Researcher: The target is a TlpA family protein disulfide reductase from Cutibacterium acnes. Its binding site consists largely of loops around a tryptophan, and the binder is a 68-residue minibinder.

Target sequence: KGGGPMPDHGLQCLGEGPTVSMSRATSRGVTVVTIWASWCRPCRSEAPLIANAYRRYHDRVHFLGIDYAESDASEAISFAGDAGLTFPHLQDPDSTIQGAWQISGVPVTFIVRDGTIVTRHSGQWRSQRELDSAIDKVIKRTP

Starting binder: MHHPTDDLSPEEREEWLREPVEELKKLLDKAGDDEEKRAAHIAFQRNQLRGDGFTAEEVDRAFAKYLR

The two are predicted to dock like this:
């Protein structure tokens, strides 16, 4: 079941860069937000599925990552690059989104449409079909 | 429910536990004396590993071993 609006949280870009407002970054169109950590084995296991979805959908869907509960940005950057997660990533090493976003573990995927969370998936995606179907459902509801 | 960890050898279970707990140690070192941050990091990682399929005893042993 979907939720309410994407909470407004500022998160720093992974590595270097400005703080990004999450409500602003997800305010227009469809955005897949993937919350992960390089130490997280289920995150590693699903990463190829996320990379494949990015390649398939990037012309229609924004992708945004959040490296979560991880202090070493260089390890996270290396993992994302190796896994083909070549869309923008933010970081939350201090777990500031935990309460407001109800994060109880990683990975978590949100699908946000025009600033509203319409899908929340906790845990790794089990198959490419499962992930792609979730994205397709949100795209179809756009018209 | 079947978890991916159900099929792991003892060595594989130990390696899986090591990485997140070593990361927890880094976060605790960074938090210093901030008890609220420390408690939040500990609770999150415990919940994560329990959700991954490890027993409370396995998690506690990994914490004891890698948070030194």
């Amino acid at each position: 079941k979907g939720g309410g609006p994407m909470p407004d949280h500022g998160l720093q870009c992974l590595g270097e860069g400005p703080t990004v407002s999450m409500s602003r970054a997800t305010s227009r169109g469809v955005t897949v937000v993937t919350i992960w950590a390089s130490w997280c084995r289920p995150c590693r296991s699903e990463a190829p599925l996320i990379a494949n979805a990015y390649r398939r959908y990037h012309d229609r869907v924004h992708f945004l990552g959040i490296d979560y509960a991880e202090s070493d940005a260089s390890e996270a950057i290396s993992f994302a690059g190796d896994a083909g997660l070549t869309f923008p990533h933010l970081q939350d090493p201090d777990s500031t989104i935990q309460g407001a976003w109800q994060i109880s573990g990683v990975p978590v995927t949100f699908i946000v449409r025009d600033g509203t969370i319409v899908t929340r998936h906790s845990g790794q995606w089990r198959s490419q079909r499962e992930l792609d179907s979730a994205i397709d459902k949100v795209i179809k509801r756009t018209p | 429910m079947h978890h991916p960890t159900d099929d792991l050898s003892p060595e594989e279970r130990e390696e899986w536990l090591r990485e997140p707990v070593e990361e927890l140690k880094k976060l605790l070192d960074k938090a210093g004396d901030d008890e609220e941050k420390r408690a939040a990091h500990i609770a999150f990682q415990r919940n994560q590993l329990r959700g991954d399929g490890f027993t409370a005893e396995e998690v506690d042993r990994a914490f004891a071993k890698y948070l030194r």

How do the two meet?

Modeller: The binder's first helix runs past target W39, R41, P42, R44 and the loop from A69 to S71. Its second helix faces target W39, Y68, D94 and the loop from S104 to V106. All structures and outcomes here are computed, and none comes from measured binding. Each mutant is built from the best design so far, the working design, and compared with it.

Researcher: Binder E23, in the first helix, touches target W39 and E70 and hydrogen-bonds to S71, including its backbone. Is E23G predicted to benefit engagement of the target?

Modeller: No, it is predicted to be inconsequential, so E23 stays. Glycine makes no lasting contact, but binder K26 gains salt bridges to target D72 and E75. These may offset the lost hydrogen bonds.

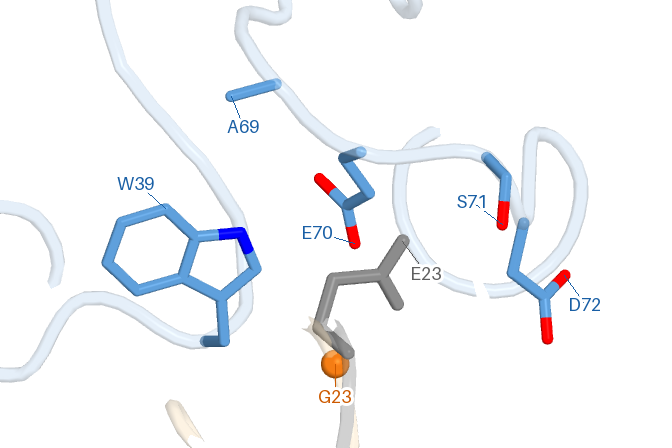
E23G is shown near target W39, E70, S71 and D72, with the old side chain gray, the new residue orange and target residues blue. Dashes in these pictures mark polar contacts in a single prediction; the description keeps to bonds found in a majority of the models.

Researcher: Binder Q45, in the second helix, rests against target W39. Is predicted binding lower or higher after Q45M?

Modeller: Higher, and Q45M enters the working design. Methionine lies against the same tryptophan. Its flexible, nonpolar side chain probably suits the indole ring better than a polar amide, which is costly to shield from water without a hydrogen-bond partner.

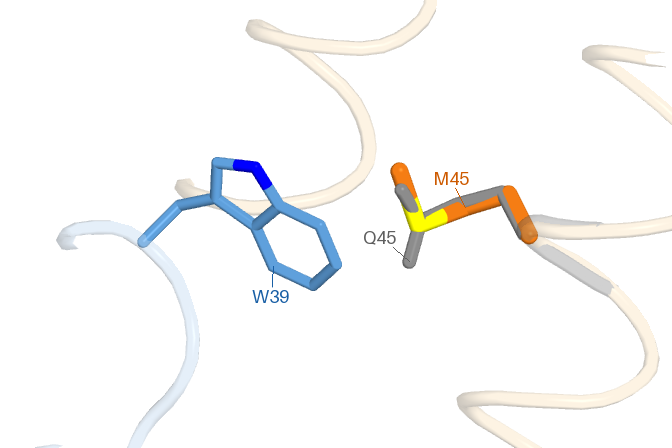
Q45M is shown beside target W39.

Researcher: Binder K37, also in the second helix, only grazes target D94. After K37L, is the binder expected to attach better than before?

Modeller: No, it is expected to attach far less well, and K37 stays. The mutant cannot be placed reliably on the target. Losing a positive charge near an aspartate may matter, though so faint a contact does not explain the size of the drop.

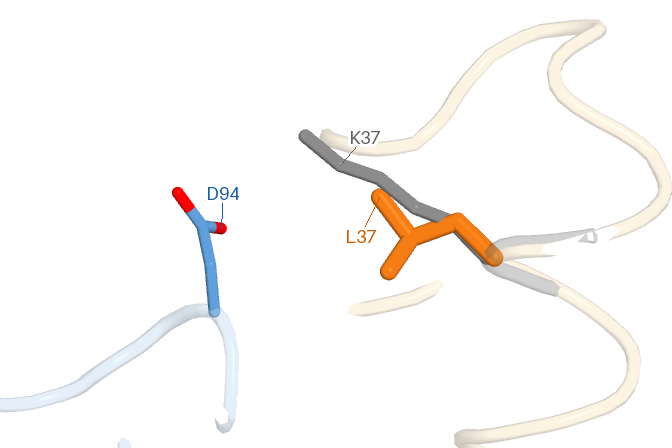
K37L is shown near target D94, with the mutant laid onto the working design's pose.

Researcher: Binder F44, in the second helix, contacts target W39, Y68, A69, S104 and G105. Can F44Q be regarded as beneficial in the predictions?

Modeller: Yes, it is beneficial for predicted binding and is carried forward. Glutamine keeps the contact with target Y68 and reaches Q98. Elsewhere, binder K30 gains a hydrogen bond to the backbone of target S71, and binder K37 settles against target D94. A slimmer, polar side chain may suit this partly polar patch and let the helices seat better.

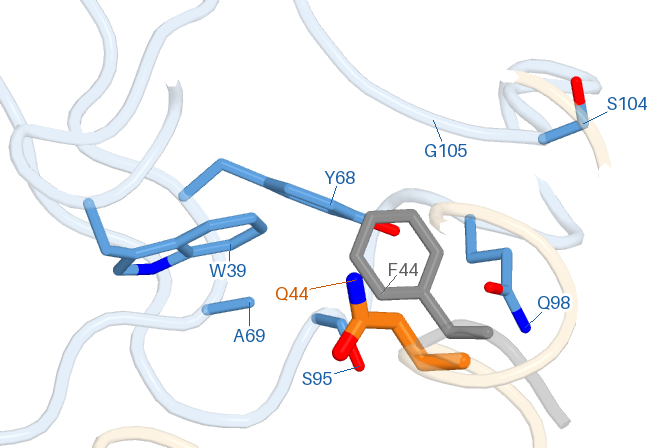
F44Q is shown among target W39, Y68, A69, Q98, S104 and G105.

Researcher: Binder Q48, a turn further along, touches target W39 and G105 and hydrogen-bonds to the backbone of V106. Is modelled binding lower or higher after Q48V?

Modeller: Much lower, so Q48 stays. Valine still touches target W39 and G105, and binder E19 picks up a salt bridge to target R41, but the bond to V106 is gone. That loss is a likely cause, since valine's side chain cannot hydrogen-bond. Its branched shape is also less favorable in a helix.

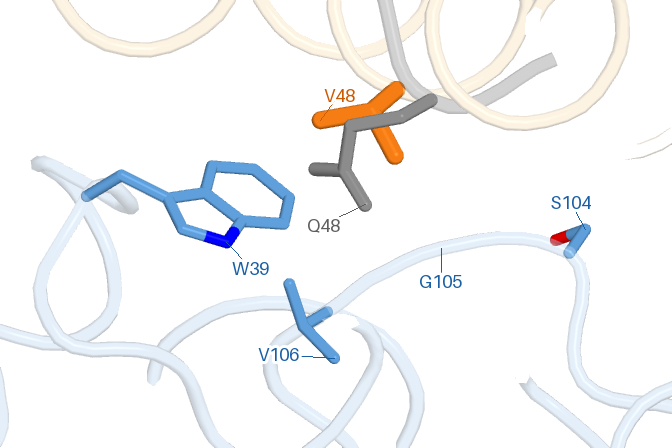
Q48V is shown with target W39, S104, G105 and V106.

Researcher: Binder K37 now lies against target D94 and forms a salt bridge with it. In this setting, is the binder predicted to attach better after K37L?

Modeller: No, far less well, and the mutation is dropped. The modelled binder takes a different pose, in which leucine just brushes target H62. Leucine cannot pair with an aspartate's charge, which suggests that the salt bridge helps set the binder's position.

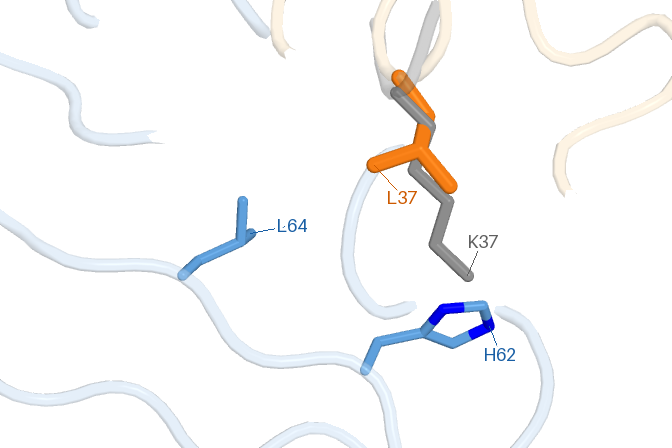
K37L is shown near target H62 and L64, with the working design laid onto the mutant's pose.

Researcher: K37F puts an aromatic ring in place of that lysine next to target D94. Does it count as beneficial for computed engagement?

Modeller: No, it is computed to be strongly detrimental, so lysine remains. The pose changes here too, with phenylalanine against target H62. A larger hydrophobic surface apparently does not replace the charge pair.

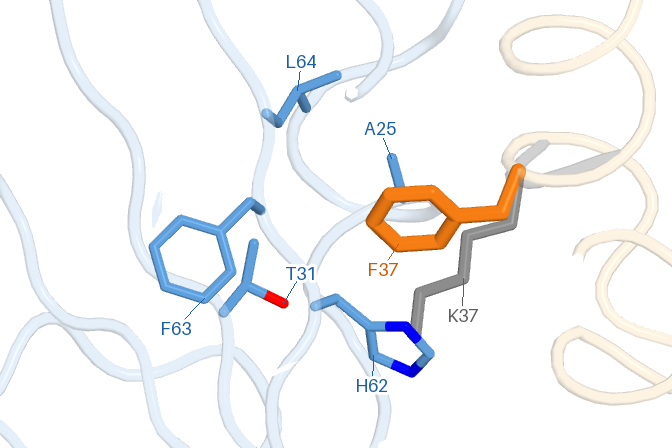
K37F is shown near target H62, F63 and L64, with the working design laid onto the mutant's pose.

Researcher: Tyrosine has a hydroxyl that could hydrogen-bond to target D94, the partner of binder K37. Is expected binding lower or higher after K37Y?

Modeller: Much lower, and the working design is unchanged. No dependable pose emerges, so there are no new contacts to interpret. Like leucine and phenylalanine, tyrosine lacks a positive charge, which is the simplest explanation for all three.

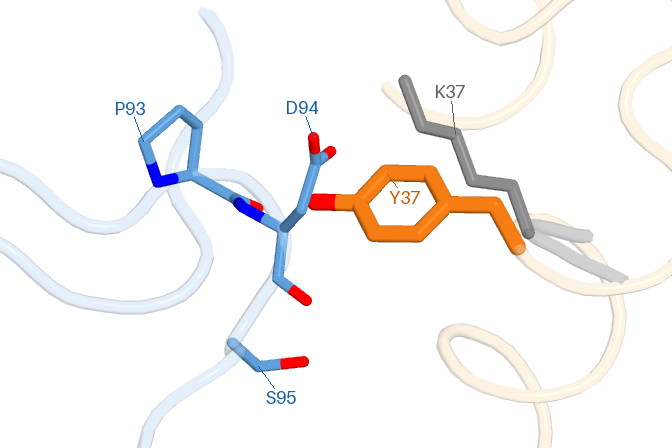
K37Y is shown near target P93, D94 and S95, with the mutant laid onto the working design's pose.

Researcher: Binder P20, in the first helix, sits against target W39. After P20V, does the modelled binder attach better than before?

Modeller: Yes, it is predicted to attach better, and P20V joins the working design. Valine also meets target W39, while binder E19 gains a salt bridge to target R41 and binder L27 reaches target E70. Proline lacks the backbone hydrogen that helical bonding needs, so replacing it may regularize the helix while keeping a nonpolar group on the tryptophan.

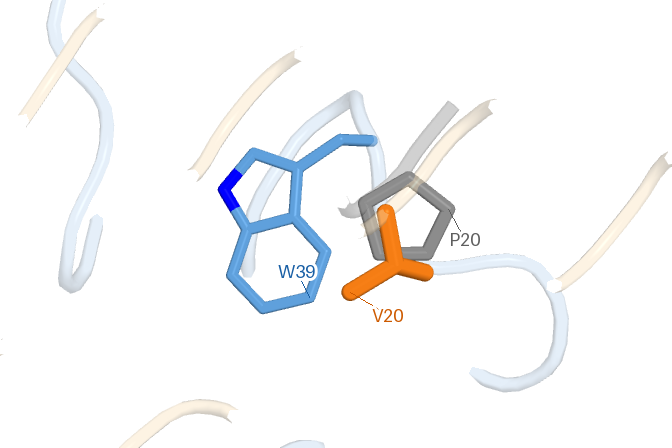
P20V is shown beside target W39.

Researcher: With V20 in place, binder K37 still touches target D94 and pairs with its charge. Can K37L be regarded as beneficial for predicted engagement here?

Modeller: No, it is predicted to be severely detrimental and is not kept. The binder adopts another pose, with leucine only skimming target H62 and L64. The change in the first helix does not seem to make the salt bridge dispensable.

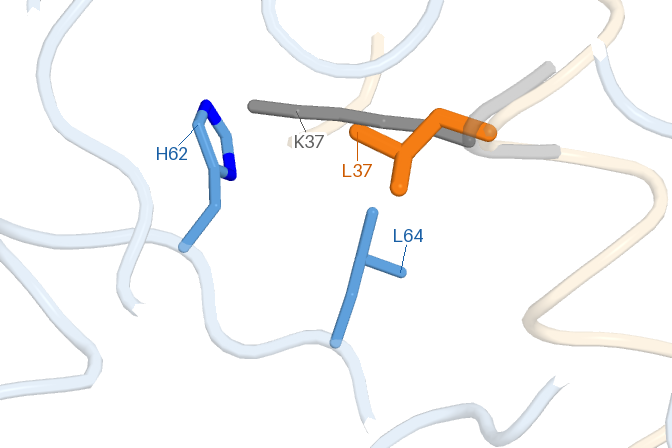
K37L is shown beside target H62 and L64, with the working design laid onto the mutant's pose.

Researcher: Binder Q44 lies against target Y68 and Q98. Is computed binding lower or higher after Q44W?

Modeller: Far lower, so Q44 stays. Tryptophan keeps those neighbors, adds target W39, S104, G105 and V106, and hydrogen-bonds to the backbone of I103. Binder N47 also bonds to the backbone of target S104. However, binder K37 and H41 no longer rest against target D94, and binder L27 leaves target E70. The bulky ring probably gains local contacts at the expense of the overall fit, which agrees with glutamine also outdoing phenylalanine here.

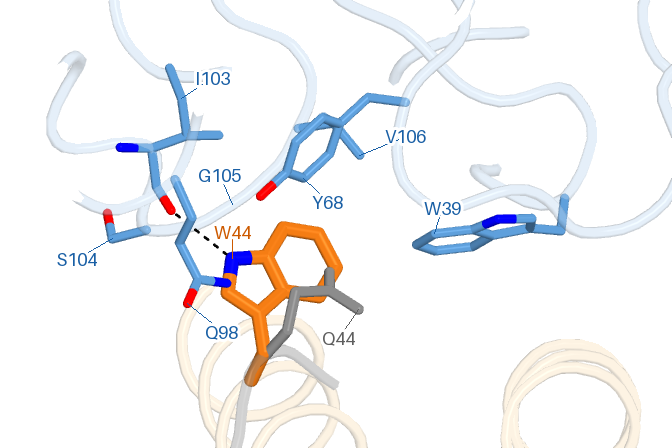
Q44W is shown among target W39, Y68, Q98 and I103 through V106.

Researcher: Binder Q48 now touches target W39, G105 and V106, and still bonds to the V106 backbone. After Q48R, is the binder expected to attach better?

Modeller: No, it is expected to attach much less well, and glutamine is retained. The prediction yields no trustworthy arrangement, so contacts cannot supply the reason. Arginine can donate hydrogen bonds, but its length and charge may fit poorly against this loop.

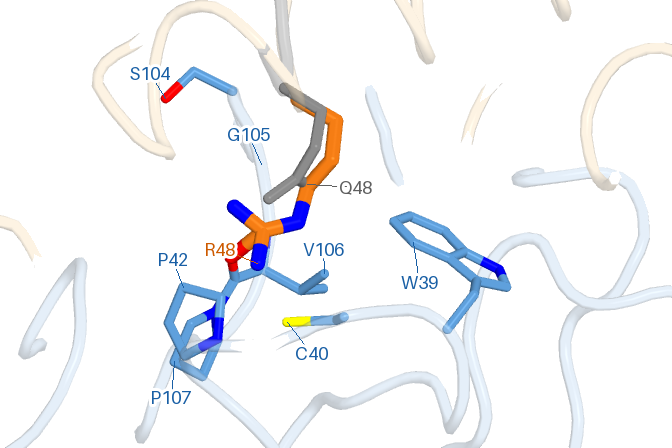
Q48R is shown with target W39, C40, P42 and S104 through P107.

Researcher: Binder H2 is in a loop near the start of the chain and has no stable contact with the target. Is H2K beneficial for modelled engagement?

Modeller: No, it is inconsequential in the predictions, and H2 stays. Lysine finds no lasting partner either, presumably because this position lies away from the interface.

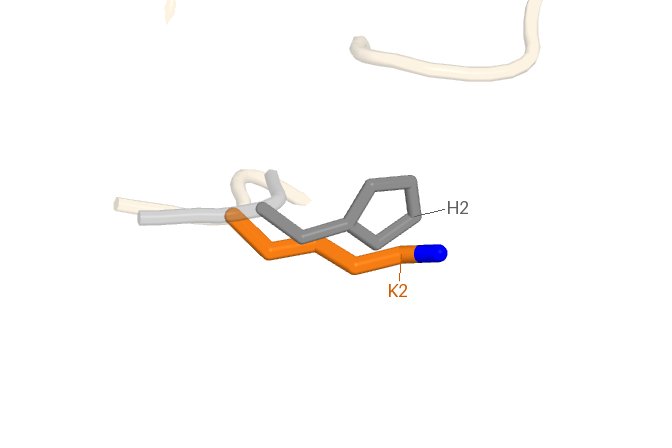
H2K is shown with no target residue close enough to be drawn.

Researcher: Binder E15, in the first helix, makes only glancing contact with target R41. Is predicted binding lower or higher after E15H?

Modeller: Lower, so E15 stays. Histidine touches R41 just as lightly, and the contacts do not explain the difference. Glutamate may offer a longer-range attraction to the arginine that a mostly neutral histidine lacks.

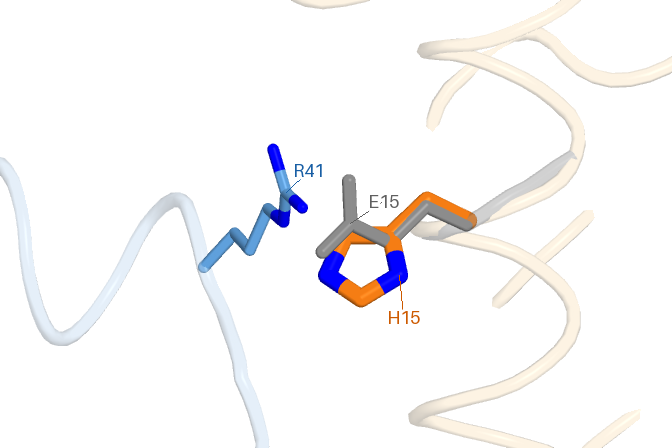
E15H is shown beside target R41.

Researcher: Q48N shortens the binder side chain that meets target W39, G105 and V106 and bonds to the V106 backbone. Is this mutant predicted to attach better?

Modeller: No, less well, though the predicted loss is smaller than with valine or arginine. Q48 stays. Asparagine keeps the hydrogen bond and touches target W39 and G105, but no longer nestles against V106, and binder Q44 loses target Y68 and Q98. The shorter amide may preserve its bond only by shifting the helix, so reach seems to matter as well as chemistry.

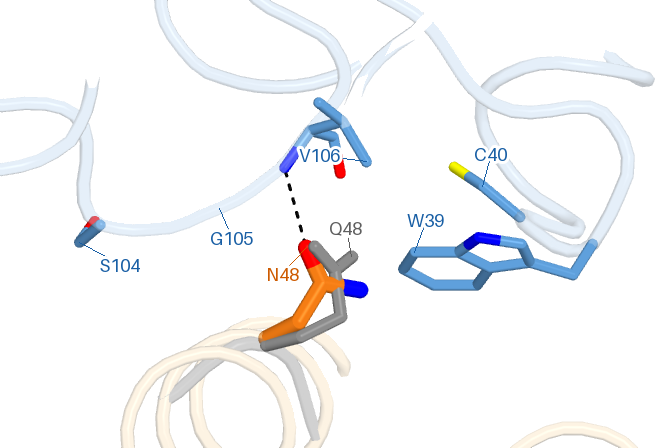
Q48N is shown with target W39, C40, S104, G105 and V106.

Researcher: Binder E23 touches target W39 and hydrogen-bonds to S71, while lying near the like charge of target E75. Can E23S be regarded as beneficial for predicted binding?

Modeller: No, predicted binding is essentially the same, and E23 stays. Serine touches target W39 but loses the bonds to S71, and binder K30 also lets go of S71. Binder K26 gains a salt bridge to target D72. As with glycine, that new pairing may balance the losses, perhaps helped by relief of the charge repulsion.

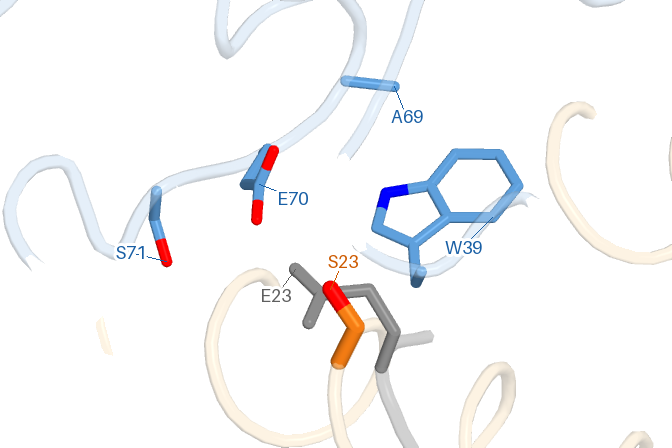
E23S is shown near target W39, A69, E70 and S71.

Researcher: Which design comes out best overall?

Modeller: The one carrying P20V, F44Q and Q45M. Its predicted binding is far better than the starting binder's, and its interface is modelled with confidence.

Final binder: MHHPTDDLSPEEREEWLREVVEELKKLLDKAGDDEEKRAAHIAQMRNQLRGDGFTAEEVDRAFAKYLR

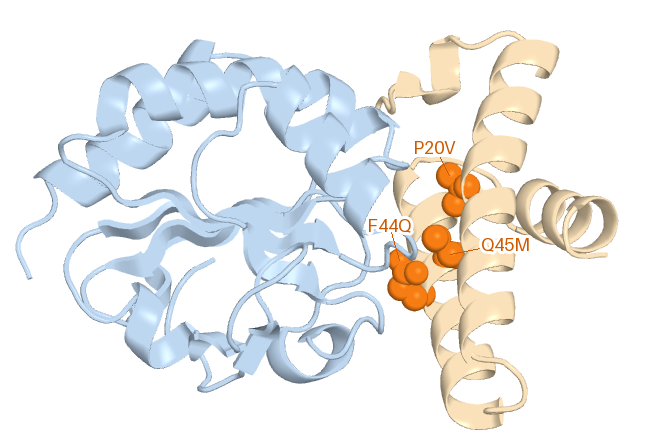
The whole final complex is shown with the target pale blue, the binder pale orange and the side chains that differ from the start as orange spheres.

Researcher: What does this target want from a binder?

Modeller: The predictions favor nonpolar side chains against target W39, supplied by binder V20 and M45, surrounded by well-placed polar groups. They favor lysine at binder position 37 to pair with target D94, glutamine at 48 to reach the backbone of target V106, and glutamine at 44 beside target Y68 and Q98. Near target R41, glutamate is preferred to histidine at binder position 15.

The modelled interface also has binder W16 against target R41 and P42, binder E19 paired with target R41 and R44, binder K26 paired with target E75, binder L27 and K30 on the target's S71 loop, and binder H41 against target D94, although no mutant tests these. Binder position 23 tolerates small residues, and position 2 accepts lysine.

The predictions disfavor leucine or aromatic rings at binder position 37, bulky rings at 44, and replacements at 48 that lose glutamine's amide or its reach. They favor keeping both helices seated across the site over adding contacts at a single position.